# Sequence edits in a minibinder to sorbitol dehydrogenase

Target, an arthropod sorbitol dehydrogenase (possibly a single domain): MAEDNITAVLYKAQDMRLEQRPIPSPGTGEVLIRIRSVGICGSDVHYWWKGRTGRFVVEAPIVLGHESSGEIVQCGPGVKHLKPGDRVAIEPGVPCRTCEHCKIGRYNICTDVQFCATPPVDGTLTRYYIHPADFCFK

Starting minibinder: GERPYYVVVLEFLTSDGEPIYIEVYIPRDPDDIDEYSMHLDWDELYDNPEDLLAALLAGMEIIREAMEQ

In silico complex, binder last:
Amino acid sequence: MAEDNITAVLYKAQDMRLEQRPIPSPGTGEVLIRIRSVGICGSDVHYWWKGRTGRFVVEAPIVLGHESSGEIVQCGPGVKHLKPGDRVAIEPGVPCRTCEHCKIGRYNICTDVQFCATPPVDGTLTRYYIHPADFCFK
Amino acid sequence: GERPYYVVVLEFLTSDGEPIYIEVYIPRDPDDIDEYSMHLDWDELYDNPEDLLAALLAGMEIIREAMEQ
């Protein structure tokens, strides 16, 4: 399919729109995933309805959705354990790898974690999605 | 015991008249906001973008209403 990347974008509270975006290219250690199933939870609904969840505020357009699955379409340089055609579940939290917790291997309590659909990090309500290969699981 | 959640099933009719069933999970403990959930088969709806957005919003509305109870 030569179609662009249809994406559901939240512009502000209660203002969600579909738009076409470019299909991104995966960089080193990343994979391009064709999203098949997207998960929406209460936090996503709070962003949609209230424009925030806890201390996280929608201050620019954002894509919601996390806890998703899909199929690998393309692997960036250095990816060894995944290949096109692999079906994966996507881990939404990506640790920074540089904070004190990450330095000692405690990635699950990373203070600078990037979560899908947590401002300003885009989530998975899109056709094609880029994610670090180390956080995609067969 | 009872499950820690119950399920609301939304029947969404696409513009082609095809029914899509969306399961919305509602936790029995309302403080567990991340346990309110739904999943969409994004791939199945790609060819009908307006249906995709409508289905998404319908499911999110169910979650919103449940969280406000």

All structures and binding outcomes were computed, and none was measured.

## Round 1

The edits were p.Asp41Glu + p.Asp43Asn + p.Leu52Phe. Binder Asp43 formed salt bridges with target Arg34 and Arg127; the other two positions made only marginal contact. Computationally, the variant bound comparably to the parent sequence, which was retained. Asn43 lost both bridges, while Phe52 packed against target Leu125. Either the bridges mattered little or the new packing compensated.

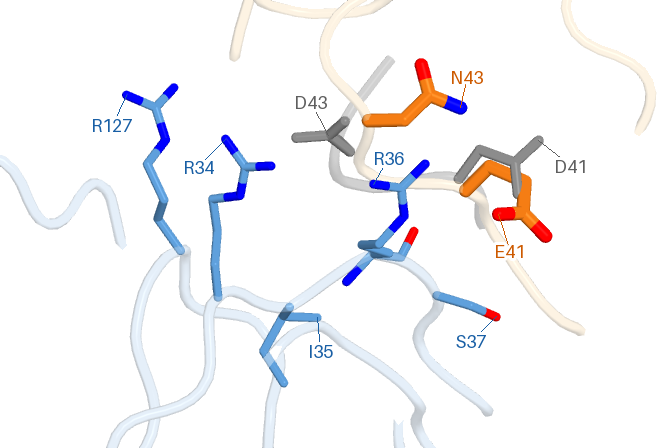
Edits p.Asp43Asn + p.Asp41Glu near target Arg34, Arg36 and Arg127, with old side chains gray, new ones orange and target residues blue. These views use one predicted model apiece and draw its polar contacts as dashes; only those that persist from model to model count as bonds in the text.

## Round 2

This round combined p.Asp34Glu + p.Asp41Ala + p.Asp43Lys + p.Tyr46Lys. Binder Asp34 hydrogen-bonded to target Ser43, while binder Asp43 and Tyr46 both contacted target Arg127. The variant was predicted to hold the target more loosely than the parent sequence. Glu34 kept its bond, but Lys46 disengaged and Lys43 lay near target Arg36, suggesting repulsion between positive charges.

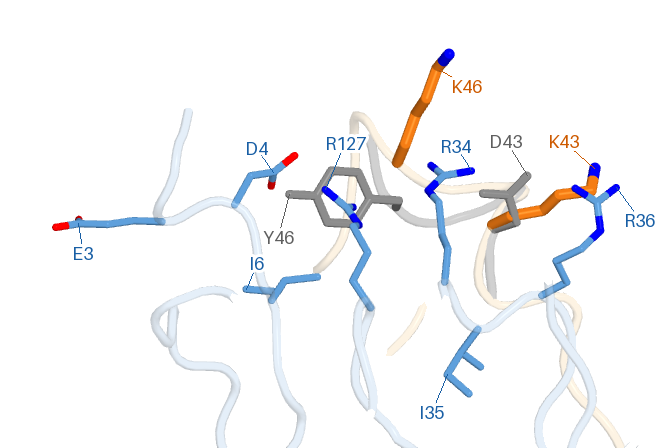
Edits p.Asp43Lys + p.Tyr46Lys with target Ile6, Arg34, Arg36 and Arg127.

## Round 3

In p.Ile33Glu + p.His39Val + p.Leu40Ile + p.Arg64Lys, the original residues contacted target His46, Gly39, the Val38 backbone and a helical patch (Val45, Trp48, Trp49), respectively. Modeled binding appeared essentially unaffected, and the parent sequence stayed. Glu33 hydrogen-bonded to target His46 and Ile40 preserved the backbone pairing, perhaps offsetting reduced packing by Val39 and Lys64.

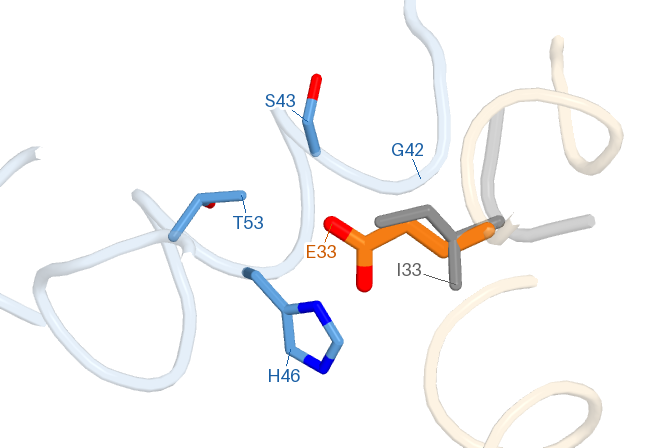
Edit p.Ile33Glu with target Gly42, Ser43 and His46.

## Round 4

The edits were p.Tyr36Leu + p.Ser37Ala + p.Leu40Arg + p.Pro49Arg. Binder Tyr36 and Leu40 made backbone hydrogen bonds to target Gly42 and Val38; the other two sat at the interface's fringe. Binding was expected to be far weaker than that of the parent sequence. No reliable complex emerged, so contacts could not explain the result.

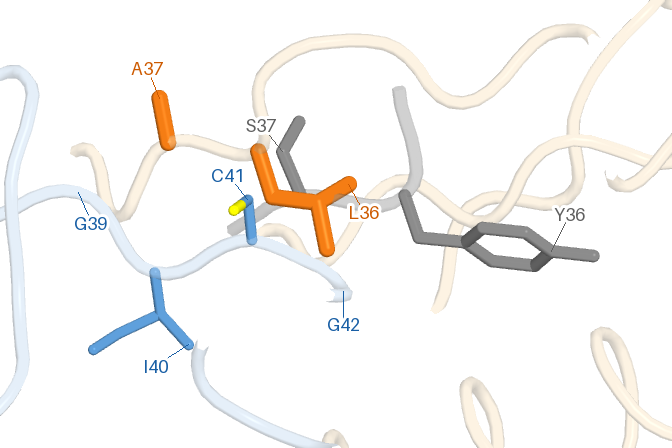
Edits p.Tyr36Leu + p.Ser37Ala, overlaid on the parent pose, with target Gly39 to Gly42.

## Round 5

Next came p.Ile33Ser + p.Asp34Phe + p.Met67Phe. Binder loop residues Ile33 and Asp34 engaged target Gly42, Ser43 and His46, and binder Met67 lay against the same helix. The predicted verdict was a loss relative to the parent sequence. Phe67 kept methionine's partners, but Ser33 and Phe34 made no lasting contact, implicating release of the loop.

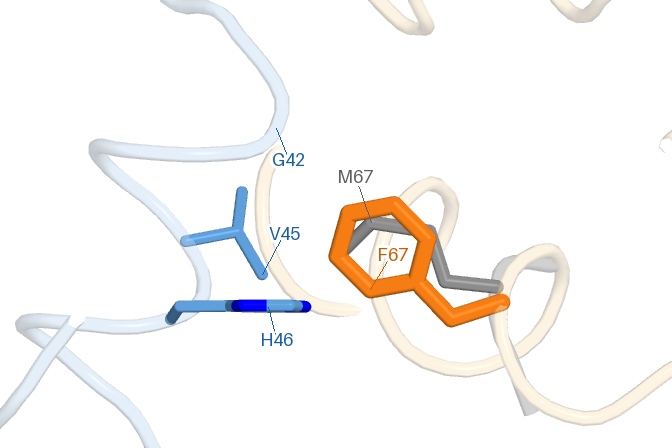
Edit p.Met67Phe with target Gly42, Val45 and His46.

## Round 6

This round introduced p.Met38Phe + p.Glu50Gln + p.Arg64Lys. Binder Met38 packed against target Ile40, binder Glu50 grazed target Leu18, and binder Arg64 covered target Val45, Trp48 and Trp49. Computationally, the variant compared favorably with the parent sequence and replaced it. Phe38 retained both packing and a backbone bond with target Ile40, and Lys64 still met both tryptophans. An aromatic ring may have suited that hydrophobic spot, although no edit was tested alone.

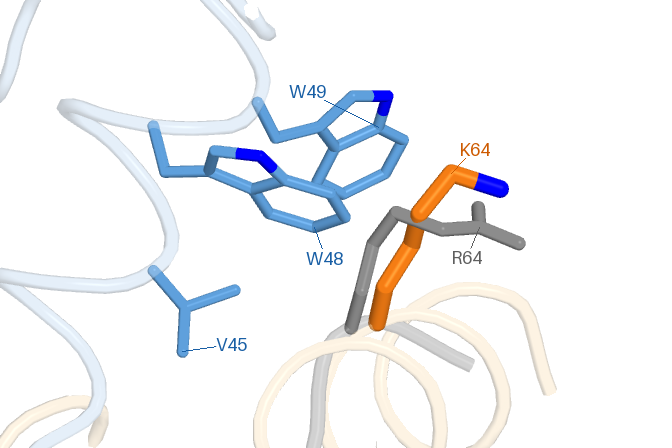
Edit p.Arg64Lys with target Val45, Trp48 and Trp49.

## Round 7

In p.Tyr36Ala + p.Pro49Leu + p.Glu68Val, the original residues touched target Gly42, Ile6 and Trp49, respectively. The variant was predicted to grip less tightly than the parent sequence. Ala36 kept its backbone bond, but binder Ile33 and Asp34 lost their earlier hydrogen bonds as Asp34 switched partners. The tyrosine may have helped position this loop.

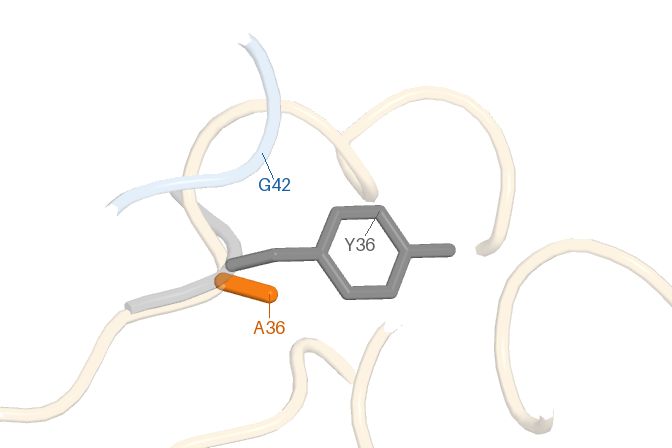
Edit p.Tyr36Ala with target Gly42.

## Round 8

The edits were p.His39Ile + p.Pro49Phe + p.Glu61Phe. Binder His39 packed on target Val38 and Gly39 and bonded to the target Glu67 backbone; binder Pro49 met target Ile6, and binder Glu61 skimmed target Trp48. In the model, these edits impaired binding relative to the parent sequence. The phenylalanines added packing on target Leu18 and Trp48, but Ile39 made little contact and binder Tyr46 left target Asp4 and Ile6. Bulk at position 49 possibly displaced the tyrosine.

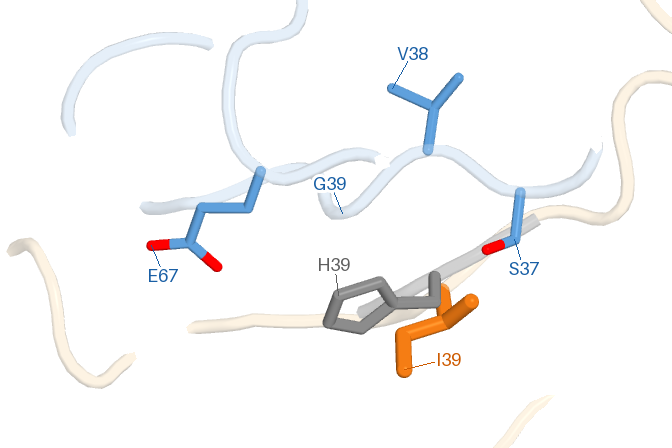
Edit p.His39Ile with target Ser37, Val38, Gly39 and Glu67.

## Round 9

This round combined p.Glu18Lys + p.Phe38Met + p.Asp41Ile + p.Met60Phe. Binder Phe38 and Met60 shared target Ile40, with Met60 also reaching target Val45 and Trp48; the others contributed little contact. Expected binding was much weaker than that of the parent sequence. Met38 kept its contacts and Phe60 added target Met16, so the cause was unclear, although a rigid ring at position 60 may have fitted poorly.

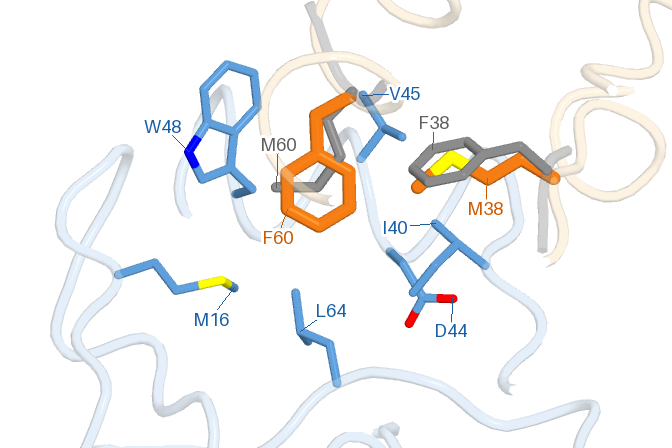
Edits p.Met60Phe + p.Phe38Met with target Met16, Ile40, Val45 and Trp48.

## Round 10

Next came p.Leu40His + p.Trp42Ala + p.Leu57Arg. Binder Leu40 paired with target Val38, binder Trp42 packed against target Ile35, Arg36 and Leu125 to Arg127, and binder Leu57 met target Trp48. The computed verdict was a large loss against the parent sequence. His40 kept the pairing, Ala42 no longer reached target residues 125 to 127, and Arg57 exchanged tryptophan packing for a bond to the target Met16 backbone. Replacing both leucines with polar residues may have been costly.

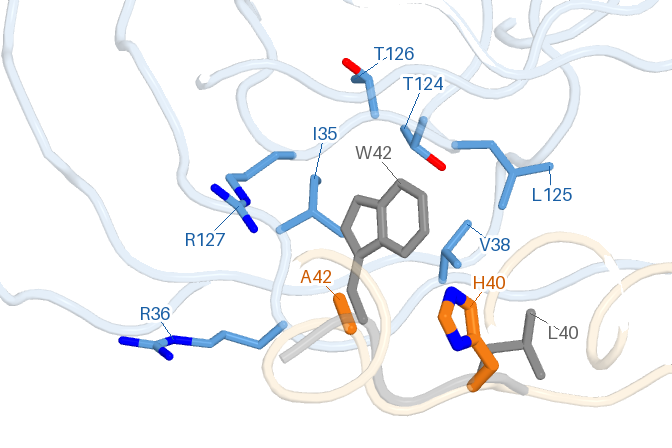
Edits p.Trp42Ala + p.Leu40His with target Ile35, Arg36, Val38 and Leu125 to Arg127.

## Round 11

The edits p.Glu61Ile + p.Lys64Met + p.Met67Gln altered the binder's second helix, where these residues faced target Gly42, His46, Trp48 and Trp49. Computationally, the variant compared unfavorably with the parent sequence. Ile61 picked up target Trp48 while Met64 lost it, and Gln67 made only a hydrogen bond to target His46. That bond probably did not replace methionine's nonpolar packing.

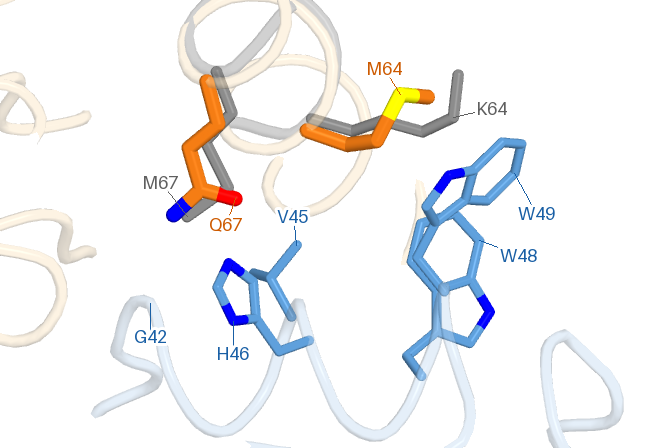
Edits p.Met67Gln + p.Lys64Met with target His46, Trp48 and Trp49.

## Round 12

In p.Ile33Val + p.Tyr36Asp + p.Met67Tyr, all three original residues contacted target Gly42, and binder Ile33 and Met67 also met target His46. The variant was predicted to hold on far more loosely than the parent sequence. Val33 and Tyr67 both lost target Gly42, and binder Asp34 lost its bond to target Ser43, again suggesting a disturbed loop.

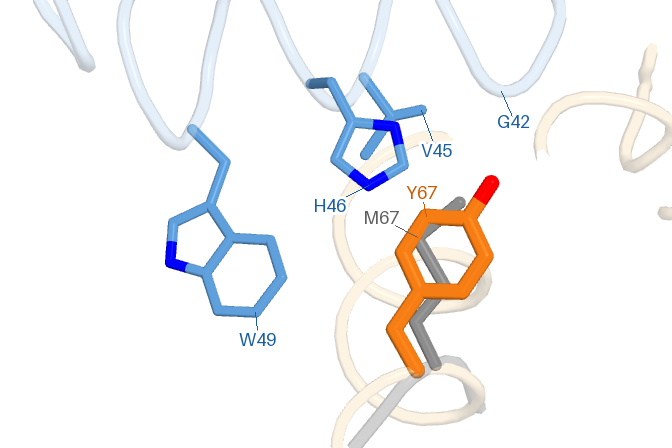
Edit p.Met67Tyr with target Gly42, Val45, His46 and Trp49.

## Round 13

This round introduced p.Leu13Ile + p.His39Thr + p.Trp42Lys + p.Leu45Phe. Binder His39 lay along the target strand and binder Trp42 packed broadly around target Ile35 and Leu125; neither leucine had a lasting contact. Modeled binding was enhanced, and the variant became the parent sequence. Thr39 only brushed the target and the other new residues made no persistent contact, while binder Ile33 and Gln50 gained packing on target Gly42 and Leu18. Contacts did not readily explain the gain, but the tryptophan was dispensable in this combination.

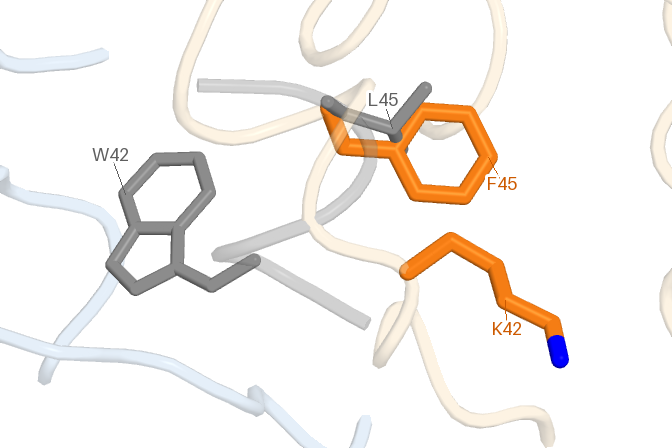
Edits p.Trp42Lys + p.Leu45Phe, with the previous binder overlaid on the new pose and no target residue near enough to draw.

## Round 14

The edits were p.Ile33Ala + p.Phe38Ile + p.Asp43Glu + p.Glu68Ile. The original residues contacted target Gly42 and His46, Ile40, Arg36, and Trp49, respectively. Binding was expected to be far weaker than that of the parent sequence. Glu43 added a salt bridge to target Arg34 and Ile38 still met target Ile40, but Ala33 nearly detached and binder Asp34 lost target Ser43. Weakened loop anchoring and removal of the ring at position 38 were plausible causes.

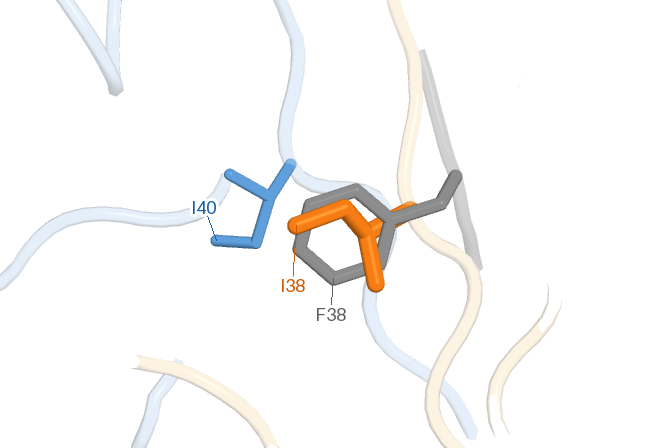
Edit p.Phe38Ile with target Ile40.

## Round 15

Next came p.Thr39Ser + p.Leu40Tyr + p.Leu52Ala + p.Leu57Trp. Binder Leu40 paired with target Val38 and binder Leu57 packed on target Trp48; the other contacts were slight. The predicted verdict was a large loss against the parent sequence. Tyr40 kept the pairing and Trp57 added target Gln14, but binder Leu56 and Met67 lost target Met16 and Trp49. The larger rings may have shifted the binder's second helix.

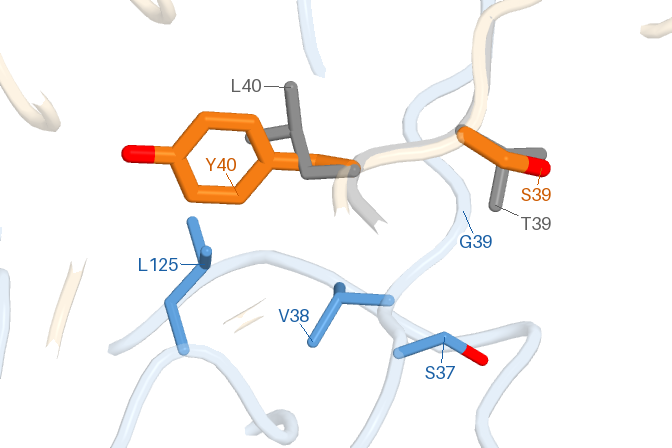
Edits p.Leu40Tyr + p.Thr39Ser with target Ser37, Val38, Gly39 and Leu125.

## Round 16

This round combined p.Ser37Met + p.Met60Val + p.Met67Ser. Binder Ser37 grazed target Ile40 and Cys41, while the two binder methionines spanned target Ile40 and the following helix. Computationally, the variant bound less well than the parent sequence. Met37 gained a backbone bond to target Ile40, but Val60 lost that residue and Ser67 lost target Gly42 and His46. The shorter side chains probably lacked the necessary reach.

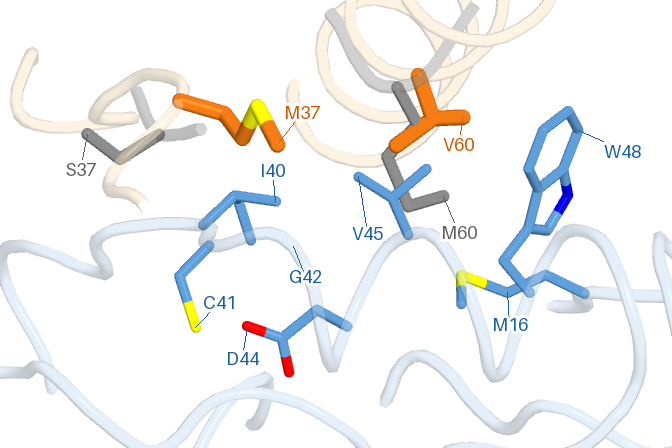
Edits p.Met60Val + p.Ser37Met with target Ile40, Cys41, Val45 and Trp48.

## Final design and target preferences

The best design came from round 13 and also carried the round 6 edits. Its predicted binding was far better than the starting design's, with a confidently modeled interface.

Final sequence: GERPYYVVVLEFITSDGEPIYIEVYIPRDPDDIDEYSFTLDKDEFYDNPQDLLAALLAGMEIIKEAMEQ

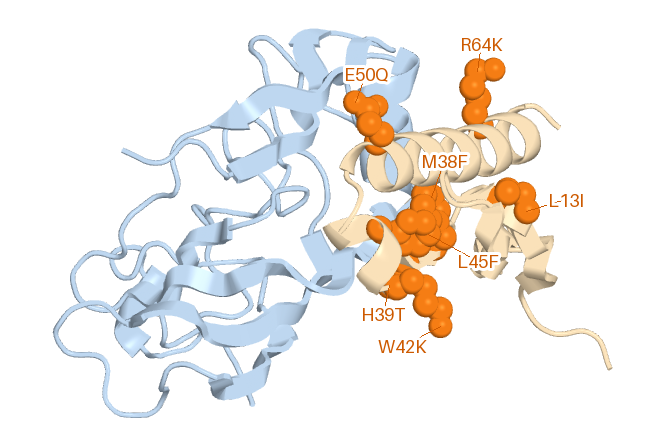
The final complex, with the target pale blue, the binder pale orange and side chains differing from the start as orange spheres.

Because edits were grouped, individual preferences remained inferences. The predictions favored a binder strand paired with target Val38 and Ile40, with phenylalanine at binder position 38 and leucine or isoleucine at 40. They also favored a loop anchored at target Gly42, Ser43 and His46 by binder Ile33 (or glutamate), Asp34 and Tyr36. Binder Asp43 complemented the target's arginines, although asparagine was tolerated, and binder Tyr46 ended up packed along target Ile35 to Val38.

On the binder's second helix, the predictions favored leucines at 53, 56 and 57 against target Met16, Leu18 and Trp48, flexible methionines at 60 and 67, and lysine at 64 across target Trp48 and Trp49. They disfavored variants with smaller residues at binder position 33, lysine at 43, bulky or charged residues at 40 and 57, or replacements for Tyr36, Pro49, Met60 or Met67. Additional contacts alone did not reliably improve predicted binding.